The site on the minor tail protein posed a problem of mixed chemistry. Its helices presented nonpolar side chains close beside acidic and basic ones, so a nanobody had to cover a greasy patch while accommodating charges of both signs. All structures and binding effects described here were model predictions, and experiments might show something different.

Target sequence: MDEVFTPLDDLRTPLEITNRMQWVLHYLRKATYVINELRDDFVEKKNAYLKASKTFQISIAGQGSREDRENRAQIEHWELYEAMTVAEKALQFAREKKSDLEAELSAIQSETKLVIAEQQLAGRIGA

Starting nanobody: DVQLQASGGGSVQAGGSLRLSCVASQNDMDDYVMGWYRQVPGSQRERVALIYRRYKSYAGSVEGRFTISRDNAKNSIYLQMNNLKPEDSAVYYCRAEGDGDYWGQGTQVTVSS

Here is the predicted structure of the unmutated complex.
Amino acid sequence: MDEVFTPLDDLRTPLEITNRMQWVLHYLRKATYVINELRDDFVEKKNAYLKASKTFQISIAGQGSREDRENRAQIEHWELYEAMTVAEKALQFAREKKSDLEAELSAIQSETKLVIAEQQLAGRIGA
Amino acid sequence: DVQLQASGGGSVQAGGSLRLSCVASQNDMDDYVMGWYRQVPGSQRERVALIYRRYKSYAGSVEGRFTISRDNAKNSIYLQMNNLKPEDSAVYYCRAEGDGDYWGQGTQVTVSS
């Protein structure tokens, strides 16, 4: 009874590996455009909030602590603050998706090495 | 390449409503940032709204009046424009950003007093 498992068990074919790699690379290219646009959107929302917040803080200079004035500005401009944080989360999601695709590309590269090594072993046996 | 076909422009009186539509030639549009832009002659093109998956963003001048939406079954995005003002008059363009940067043709919106 042979209990030894070889690397060929459950490996994808070279064509399947190639097709998956092309799919991953296609989506990595999309990630670049999506991240760039969402970064620009986040920066716009951040700048809008900062401008409104600092303008308000100047109008209440000398009232309470700095932390108190910052909290009041955030409450006064809550909609801008919320727009900024929601934009940041959308950007973060796109970056995490890109990171997941990069990890998958690394996994495909490791699978390729296993398939090559198993084909070399099979060639020595099946000759 | 994504091809975008915009429609739904026209003339309305102030306070009226219009719905713009943009049909994409591709069916995985969740992975694109899509949006609406507008341009008045002599000015730069300005972003009105964008949509990425569930995330929606609007220009401050249209917040509360315009709503962007997506129907993936129809490969389409929409811009519902309510309480239109004369300053909303412009050529409106749809855009998709993903594996490239794609624009539709413009559709004219004219809002009269």
């Amino acid at each position: 009874m042979d209990e030894v498992f070889t690397p060929l068990d459950d490996l994808r074919t070279p064509l399947e590996i190639t097709n998956r790699m092309q799919w991953v690379l296609h989506y990595l290219r999309k990630a670049t455009y999506v991240i760039n646009e969402l970064r620009d959107d986040f920066v716009e929302k951040k700048n809008a909030y900062l401008k409104a917040s600092k303008t308000f803080q100047i109008s209440i200079a000398g009232q309470g602590s700095r932390e108190d004035r910052e909290n009041r500005a955030q409450i006064e401009h809550w909609e801008l603050y919320e727009a900024m944080t929601v934009a940041e989360k959308a950007l973060q999601f796109a970056r995490e998706k890109k990171s997941d695709l990069e990890a998958e590309l690394s996994a495909i590269q490791s699978e390729t090495k296993l398939v090559i090594a198993e084909q070399q072993l099979a060639g020595r046996i099946g000759a | 390449d994504v091809q975008l076909q915009a429609s739904g422009g026209g003339s309305v009186q102030a306070g009226g409503s219009l719905r713009l539509s943009c049909v994409a030639s591709q069916n995985d549009m969740d992975d694109y940032v899509m949006g609406w832009y507008r341009q008045v002659p002599g000015s730069q093109r300005e972003r009105v709204a964008l949509i990425y998956r569930r995330y929606k963003s609007y220009a401050g001048s249209v917040e509360g009046r315009f709503t962007i939406s997506r129907d993936n079954a129809k490969n389409s995005i929409y811009l519902q424009m309510n309480n239109l003002k004369p300053e909303d008059s412009a050529v409106y363009y749809c855009r998709a950003e993903g594996d490239g940067d794609y624009w539709g043709q413009g559709t004219q919106v004219t809002v009269s007093s």

Residues were numbered sequentially along each chain, without an antibody numbering scheme. In the starting model, the nanobody's CDR2 covered the target's nonpolar V34, L38, V86, A87, A90, F93 and A94. Framework R47 formed salt bridges with the target's E37, D41 and E44, while CDR1 and CDR3 reached toward target H26, Y27, R29 and K30. All edits were made in the nanobody, and each mutant was compared with the reference, the best design up to that point.

Y52W, in CDR2, was expected to hurt binding. The tyrosine had rested against target V34, L38, F93 and A94, whereas the tryptophan lay against N71, on a different part of the target. Binder V33, R53 and D99 also lost contacts with target L38, F93 and H26, respectively. The larger ring may not have fitted among its neighbours in this design, and the starting nanobody remained the reference.

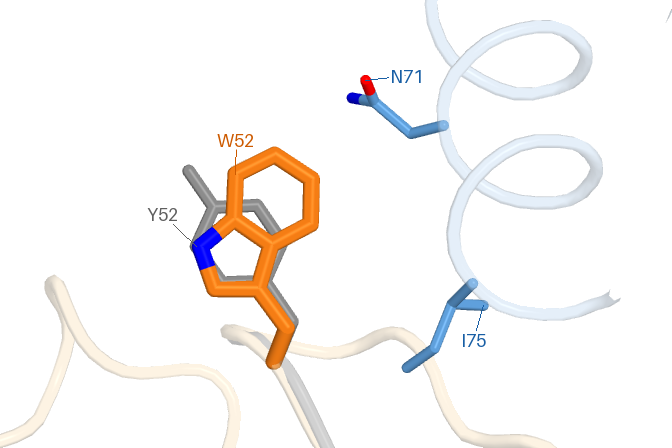
Y52W near target N71 and I75, with the old binder laid onto the new pose, the old side chain in gray, the new one in orange and target residues in blue. In every panel, a dashed line is a polar contact in that particular model; the text goes by what most predictions agree on, which may be fewer bonds.

S57K was expected to hurt greatly, and the model could not place the mutant reliably. The CDR2 serine had hydrogen-bonded to both D41 and K45 of the target. Lysine could in principle pair with the aspartate, but it was probably too long for this spot and would have brought positive charge near K45.

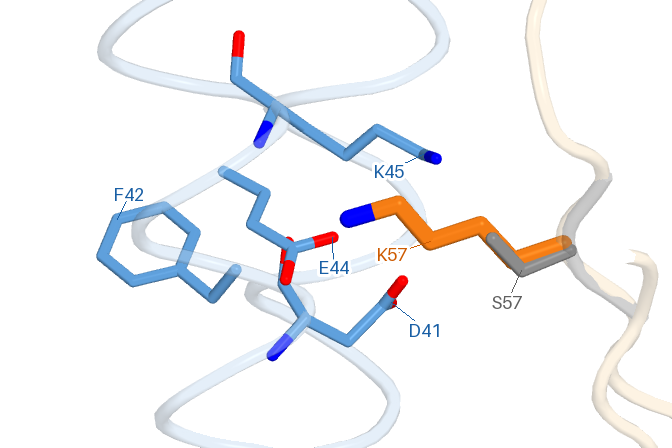
S57K laid onto the earlier pose, with target D41, F42, E44 and K45.

For Y55D, also in CDR2, the expected harm was large and no dependable pose emerged. The tyrosine had lain across target L38, D41, V86, A87 and A90 and hydrogen-bonded to D41. Aspartate would have stripped away that ring and set a negative charge beside nonpolar residues and another acid, a likely reason for the result.

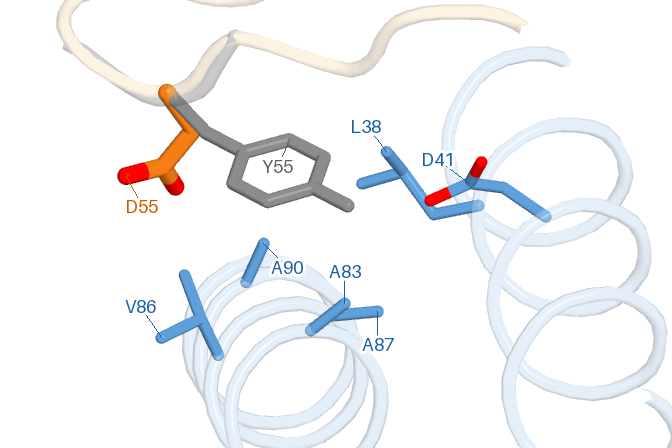
Y55D laid onto the earlier pose, with target L38, D41, A83, V86, A87 and A90.

D28Y/Y52Q/D99E/G100I was expected to hurt severely and left the binding mode uncertain. In the reference, D28 of CDR1 hydrogen-bonded to target Y27. In CDR3, D99 touched target H26 and made a backbone hydrogen bond to R29, while G100 only grazed target Y33. Placing polar glutamine on the nonpolar patch beneath binder Y52 was a plausible cause, though no edit was isolated.

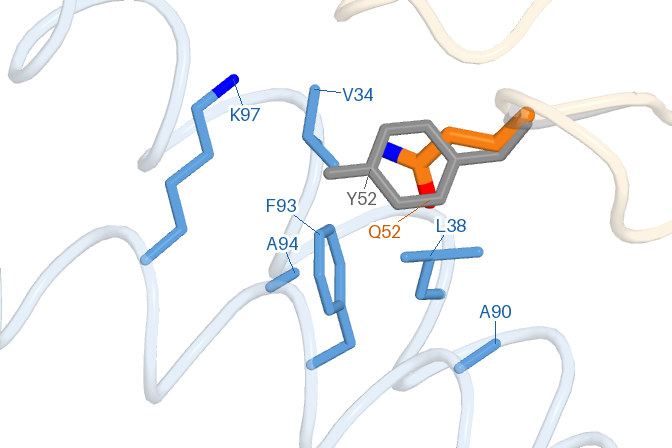
Y52Q laid onto the earlier pose, with target V34, L38, A90, F93, A94 and K97.

A large loss was also expected from Y32N/V33S/S57G/G98L, which had no reliable pose. In CDR1, Y32 had leaned on target K30, and V33 on target V34, E37 and L38. The mutant replaced both with small polar residues and removed the hydroxyl of binder S57. It also added bulk at CDR3 G98, which had skimmed target R29, K30 and Y33. Any of these could have contributed.

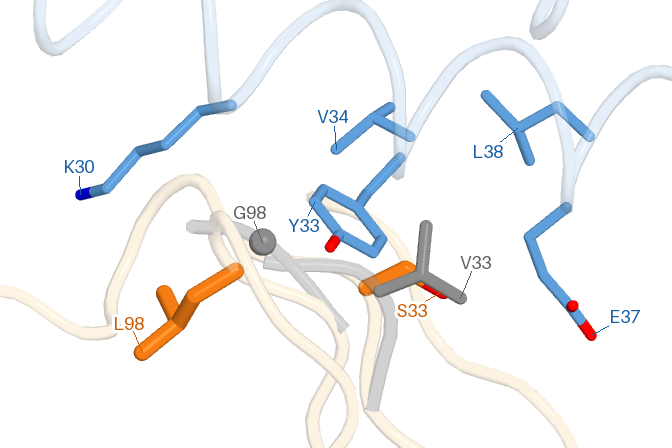
V33S and G98L laid onto the earlier pose, with target K30, Y33, V34, E37 and L38.

Y32Q/L50K/Y55N/G98Y was expected to hurt badly, again without a trustworthy pose. L50 of CDR2 had rested on target D41, so lysine offered a complementary charge, but it would have sat near the binder's own R47. The loss of the ring at position 55 may have mattered more, although it could not be separated from the other changes.

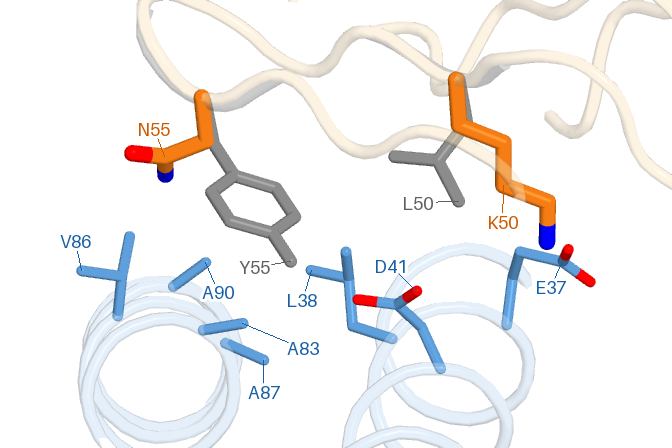
Y55N and L50K laid onto the earlier pose, with target E37, L38, D41, A83, V86, A87 and A90.

With D28E/Y52M/R53G/G100Q, binding was expected to suffer greatly, and the placement was unresolved. R53 of CDR2 had touched target F93 while lying near the like-charged target K97. Glycine removed that possible repulsion along with the contact, and methionine replaced the flat ring at position 52 with a flexible chain. Together these may have weakened the hold on the surface around target F93.

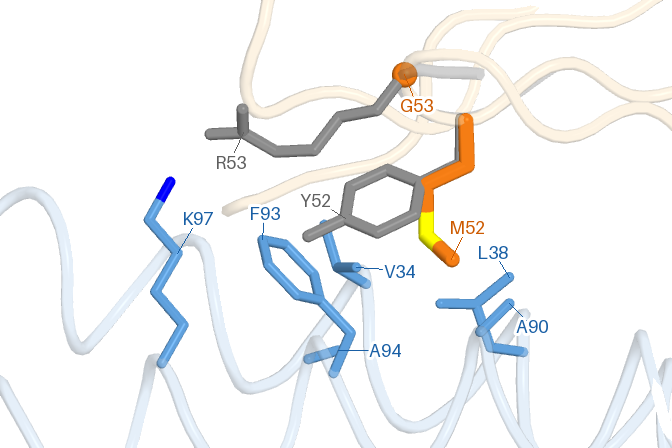
Y52M and R53G laid onto the earlier pose, with target V34, L38, A90, F93, A94 and K97.

D28V/R53D/Y55I/E97R was expected to hurt heavily and gave no firm pose. Its charge reversals looked reasonable on paper, since binder R53 had been near target K97 and CDR3 E97 had touched target E37. However, the mutant also gave up the hydrogen-bonding side chain at position 28 and the aromatic ring at 55, so the value of either reversal remained unknown.

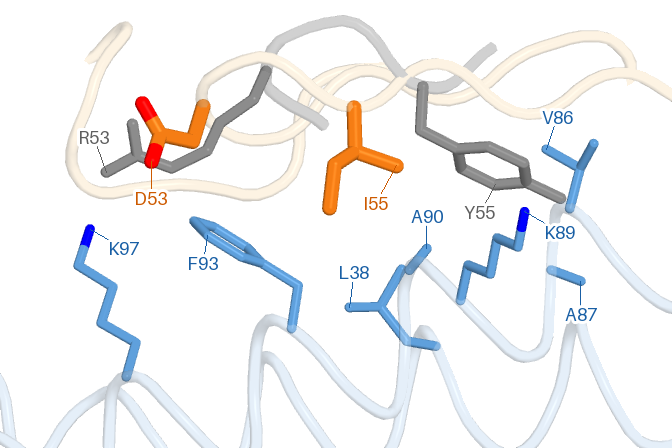
Y55I and R53D with target L38, V86, A87, K89, A90, F93 and K97.

The single edit S57Y was expected to do major harm, and the nanobody could not be positioned with confidence. Tyrosine kept a hydroxyl but carried it much farther from the backbone than serine did. Taken with S57K, this suggested that the space beside target D41 and K45 suited a short polar side chain.

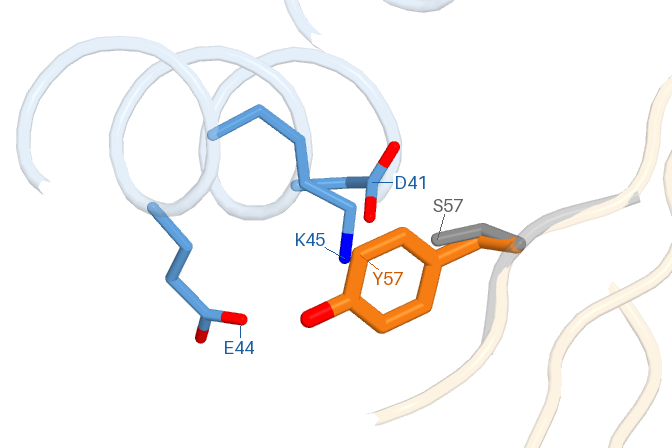
S57Y laid onto the earlier pose, with target D41, E44 and K45.

Y55F was expected to make little difference, and the reference was retained. Phenylalanine lost the hydrogen bond to target D41 and the contacts with L38, V86 and A87, settling instead against target K89, A90 and F93. Because aspartate alone had been so damaging here, the ring appeared to matter more than its hydroxyl.

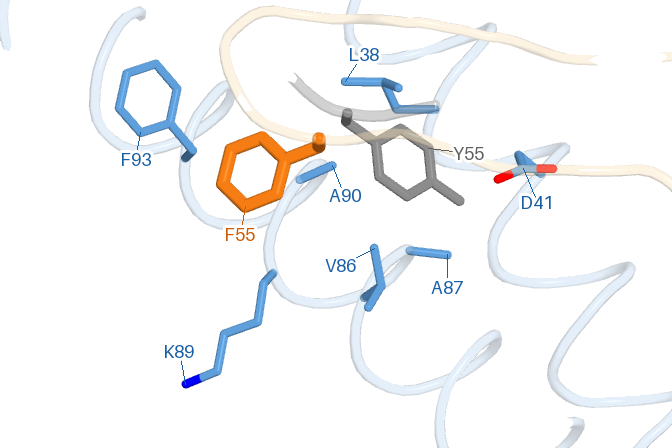
Y55F with target L38, D41, V86, A87, K89, A90 and F93.

Y32W was expected to hurt substantially, with no credible pose. The tyrosine had lain against target K30, a contact that tryptophan might also have made. The contacts did not explain the size of the loss, though the wider ring may have crowded CDR1.

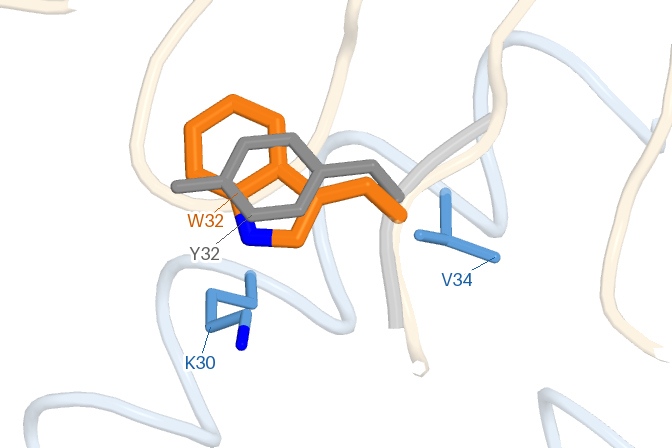
Y32W with target K30 and V34.

The expected damage from D31E/Y52R/Y58V/D99P was likewise large, and the pose was undetermined. D31 of CDR1 had touched target Y27 and formed a salt bridge with target K97, while Y58 of CDR2 had bonded to target K45 through its backbone. Arginine at 52 would have put a charge on the nonpolar patch, and proline could have distorted CDR3 near target R29. The individual effects were unknown.

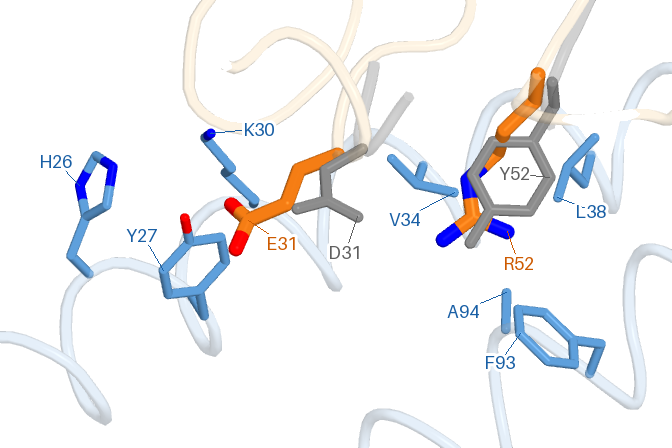
Y52R and D31E laid onto the earlier pose, with target H26, Y27, K30, V34, L38, F93 and A94.

V33A was expected to help, and this mutant became the reference. Valine had touched target V34, E37 and L38, whereas alanine touched only E37. Binder L50 gained contact with target E37, and binder Y52 lost contact with target F93. The smaller residue may have let its neighbours settle more comfortably, but the contacts alone did not account for the gain.

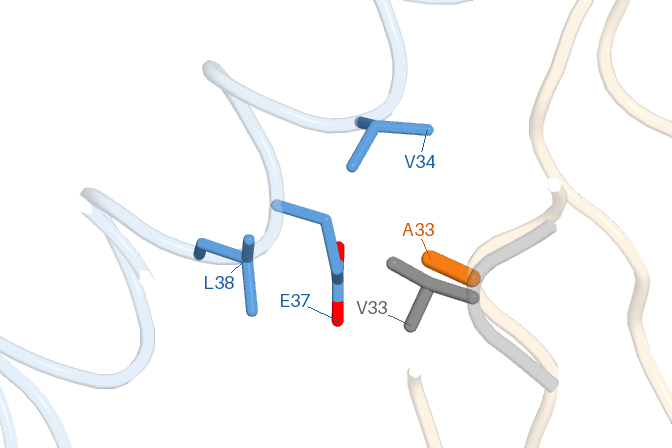
V33A with target V34, E37 and L38.

Y32S/A33V/E97N/D101S was expected to help further and became the new reference, even though it restored the valine. Binder S32 hydrogen-bonded to target K30, where tyrosine had merely rested against it. Binder N97 lay against target K30 and Y33, replacing a glutamate that had faced the like-charged target E37. Position 101, in CDR3, made no stable contact before or after.

The restored valine touched target V34 and E37. Binder D28 came to rest on target Y27 and binder Y52 regained target F93, while L50 lost its contact with target E37. Relief of charge repulsion and the new hydrogen bond were both plausible sources of the gain, but neither was tested alone.

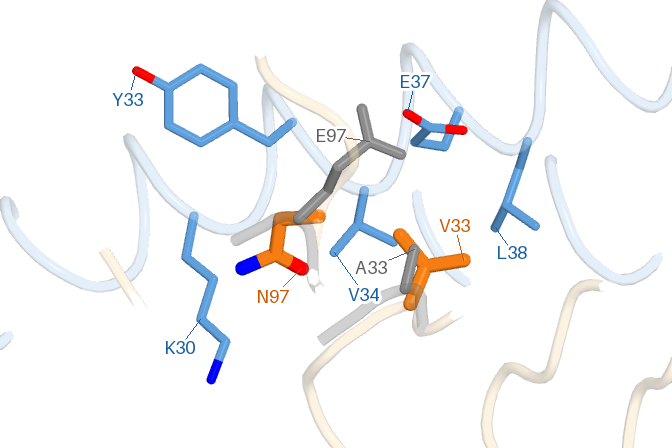
E97N and A33V with target K30, Y33, V34, E37 and L38.

Y58Q was expected to neither help nor hurt appreciably, so it was not carried forward at this step. The hydrogen bond to target K45 came from the backbone and survived, which probably explained the tolerance. Elsewhere, binder N97 traded its contact with target K30 for a contact and hydrogen bond with E37, and binder D28 no longer rested on target Y27.

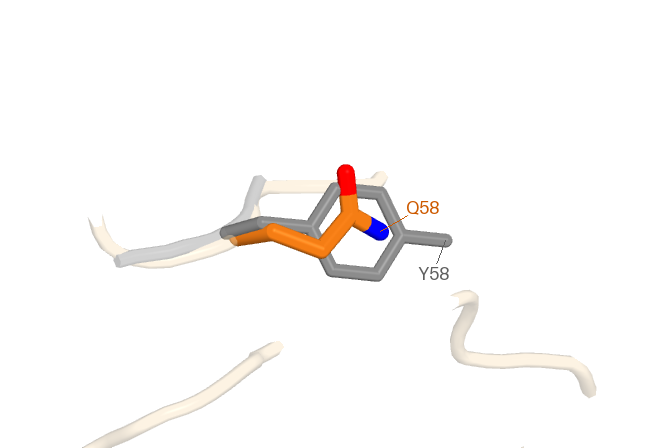
Y58Q, with no target residue close enough to be drawn.

For N97S, almost no change was expected, and the reference stood. Serine kept the contact with target Y33 but lost that with K30, while binder V33 regained target L38. The similar results for asparagine and serine suggested that a small, neutral polar residue was sufficient here.

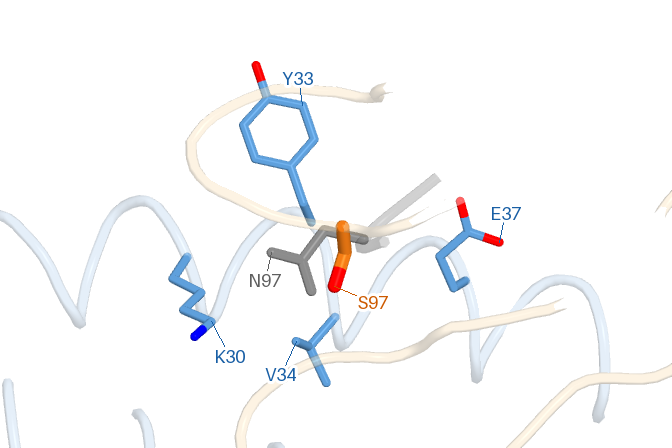
N97S with target K30, Y33, V34 and E37.

V33A/Y52W/Y58Q/R95K was expected to help and replaced the reference. Binder A33 kept the valine's contacts with target V34 and E37, and Q58 kept the backbone bond to target K45. In CDR3, R95 had by then lost its original salt bridge with target E37, and lysine restored it. Binder N97 also hydrogen-bonded to E37, giving up target K30.

This time W52 stayed on target V34, L38, F93 and A94, unlike in the single Y52W mutant. Alanine at 33, facing the same stretch of helix, may have made room for the larger ring. The designs differed at other positions too, so this remained an inference, and no single edit could be credited.

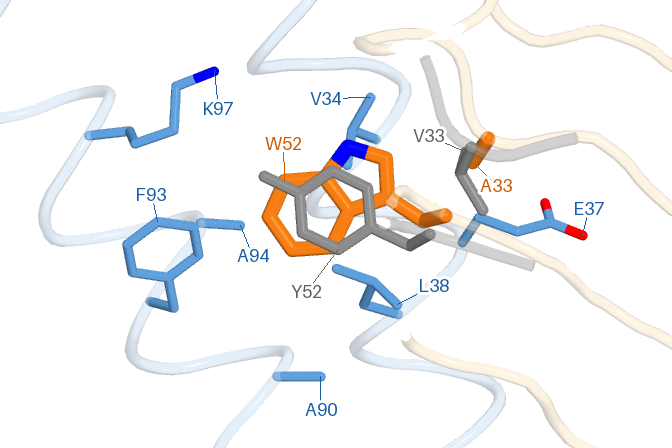
Y52W and V33A with target V34, E37, L38, A90, F93, A94 and K97.

That mutant was the best design overall and was predicted to bind far better than the start, with a confidently modelled interface. It carried Y32S/V33A/Y52W/Y58Q/R95K/E97N/D101S. In its final model, binder D28 formed a salt bridge with target K30, and S32 was no longer among the contacting residues.

Final nanobody: DVQLQASGGGSVQAGGSLRLSCVASQNDMDDSAMGWYRQVPGSQRERVALIWRRYKSQAGSVEGRFTISRDNAKNSIYLQMNNLKPEDSAVYYCKANGDGSYWGQGTQVTVSS

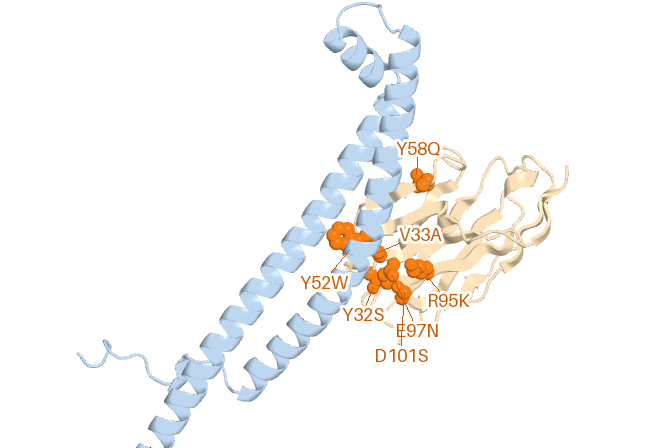
The final complex, with the target in pale blue, the binder in pale orange and side chains that differ from the start as orange spheres.

Overall, the predictions favored aromatic rings at binder positions 52 and 55, covering the target's nonpolar surface from V34 and L38 to A90 and F93. Tyrosine or phenylalanine served at 55. Tyrosine served at 52, and tryptophan did so only in a combination that included alanine at 33. Around this core, the favored designs kept serine at 57 for target D41 and K45, and aspartate at 31 for target K97. They met the target's acidic E37, D41 and E44 with framework R47, supported at E37 by binder Y37, a basic residue at 95 and a neutral polar one at 97. Position 58 contributed through its backbone and accepted either tyrosine or glutamine.

The predictions most clearly disfavored long or bulky side chains at binder position 57, an acid at 55 and tryptophan at 32. On the weaker evidence of combined edits, they also argued against giving up the ring at 52 and against leaving an acid at binder position 97, beside target E37.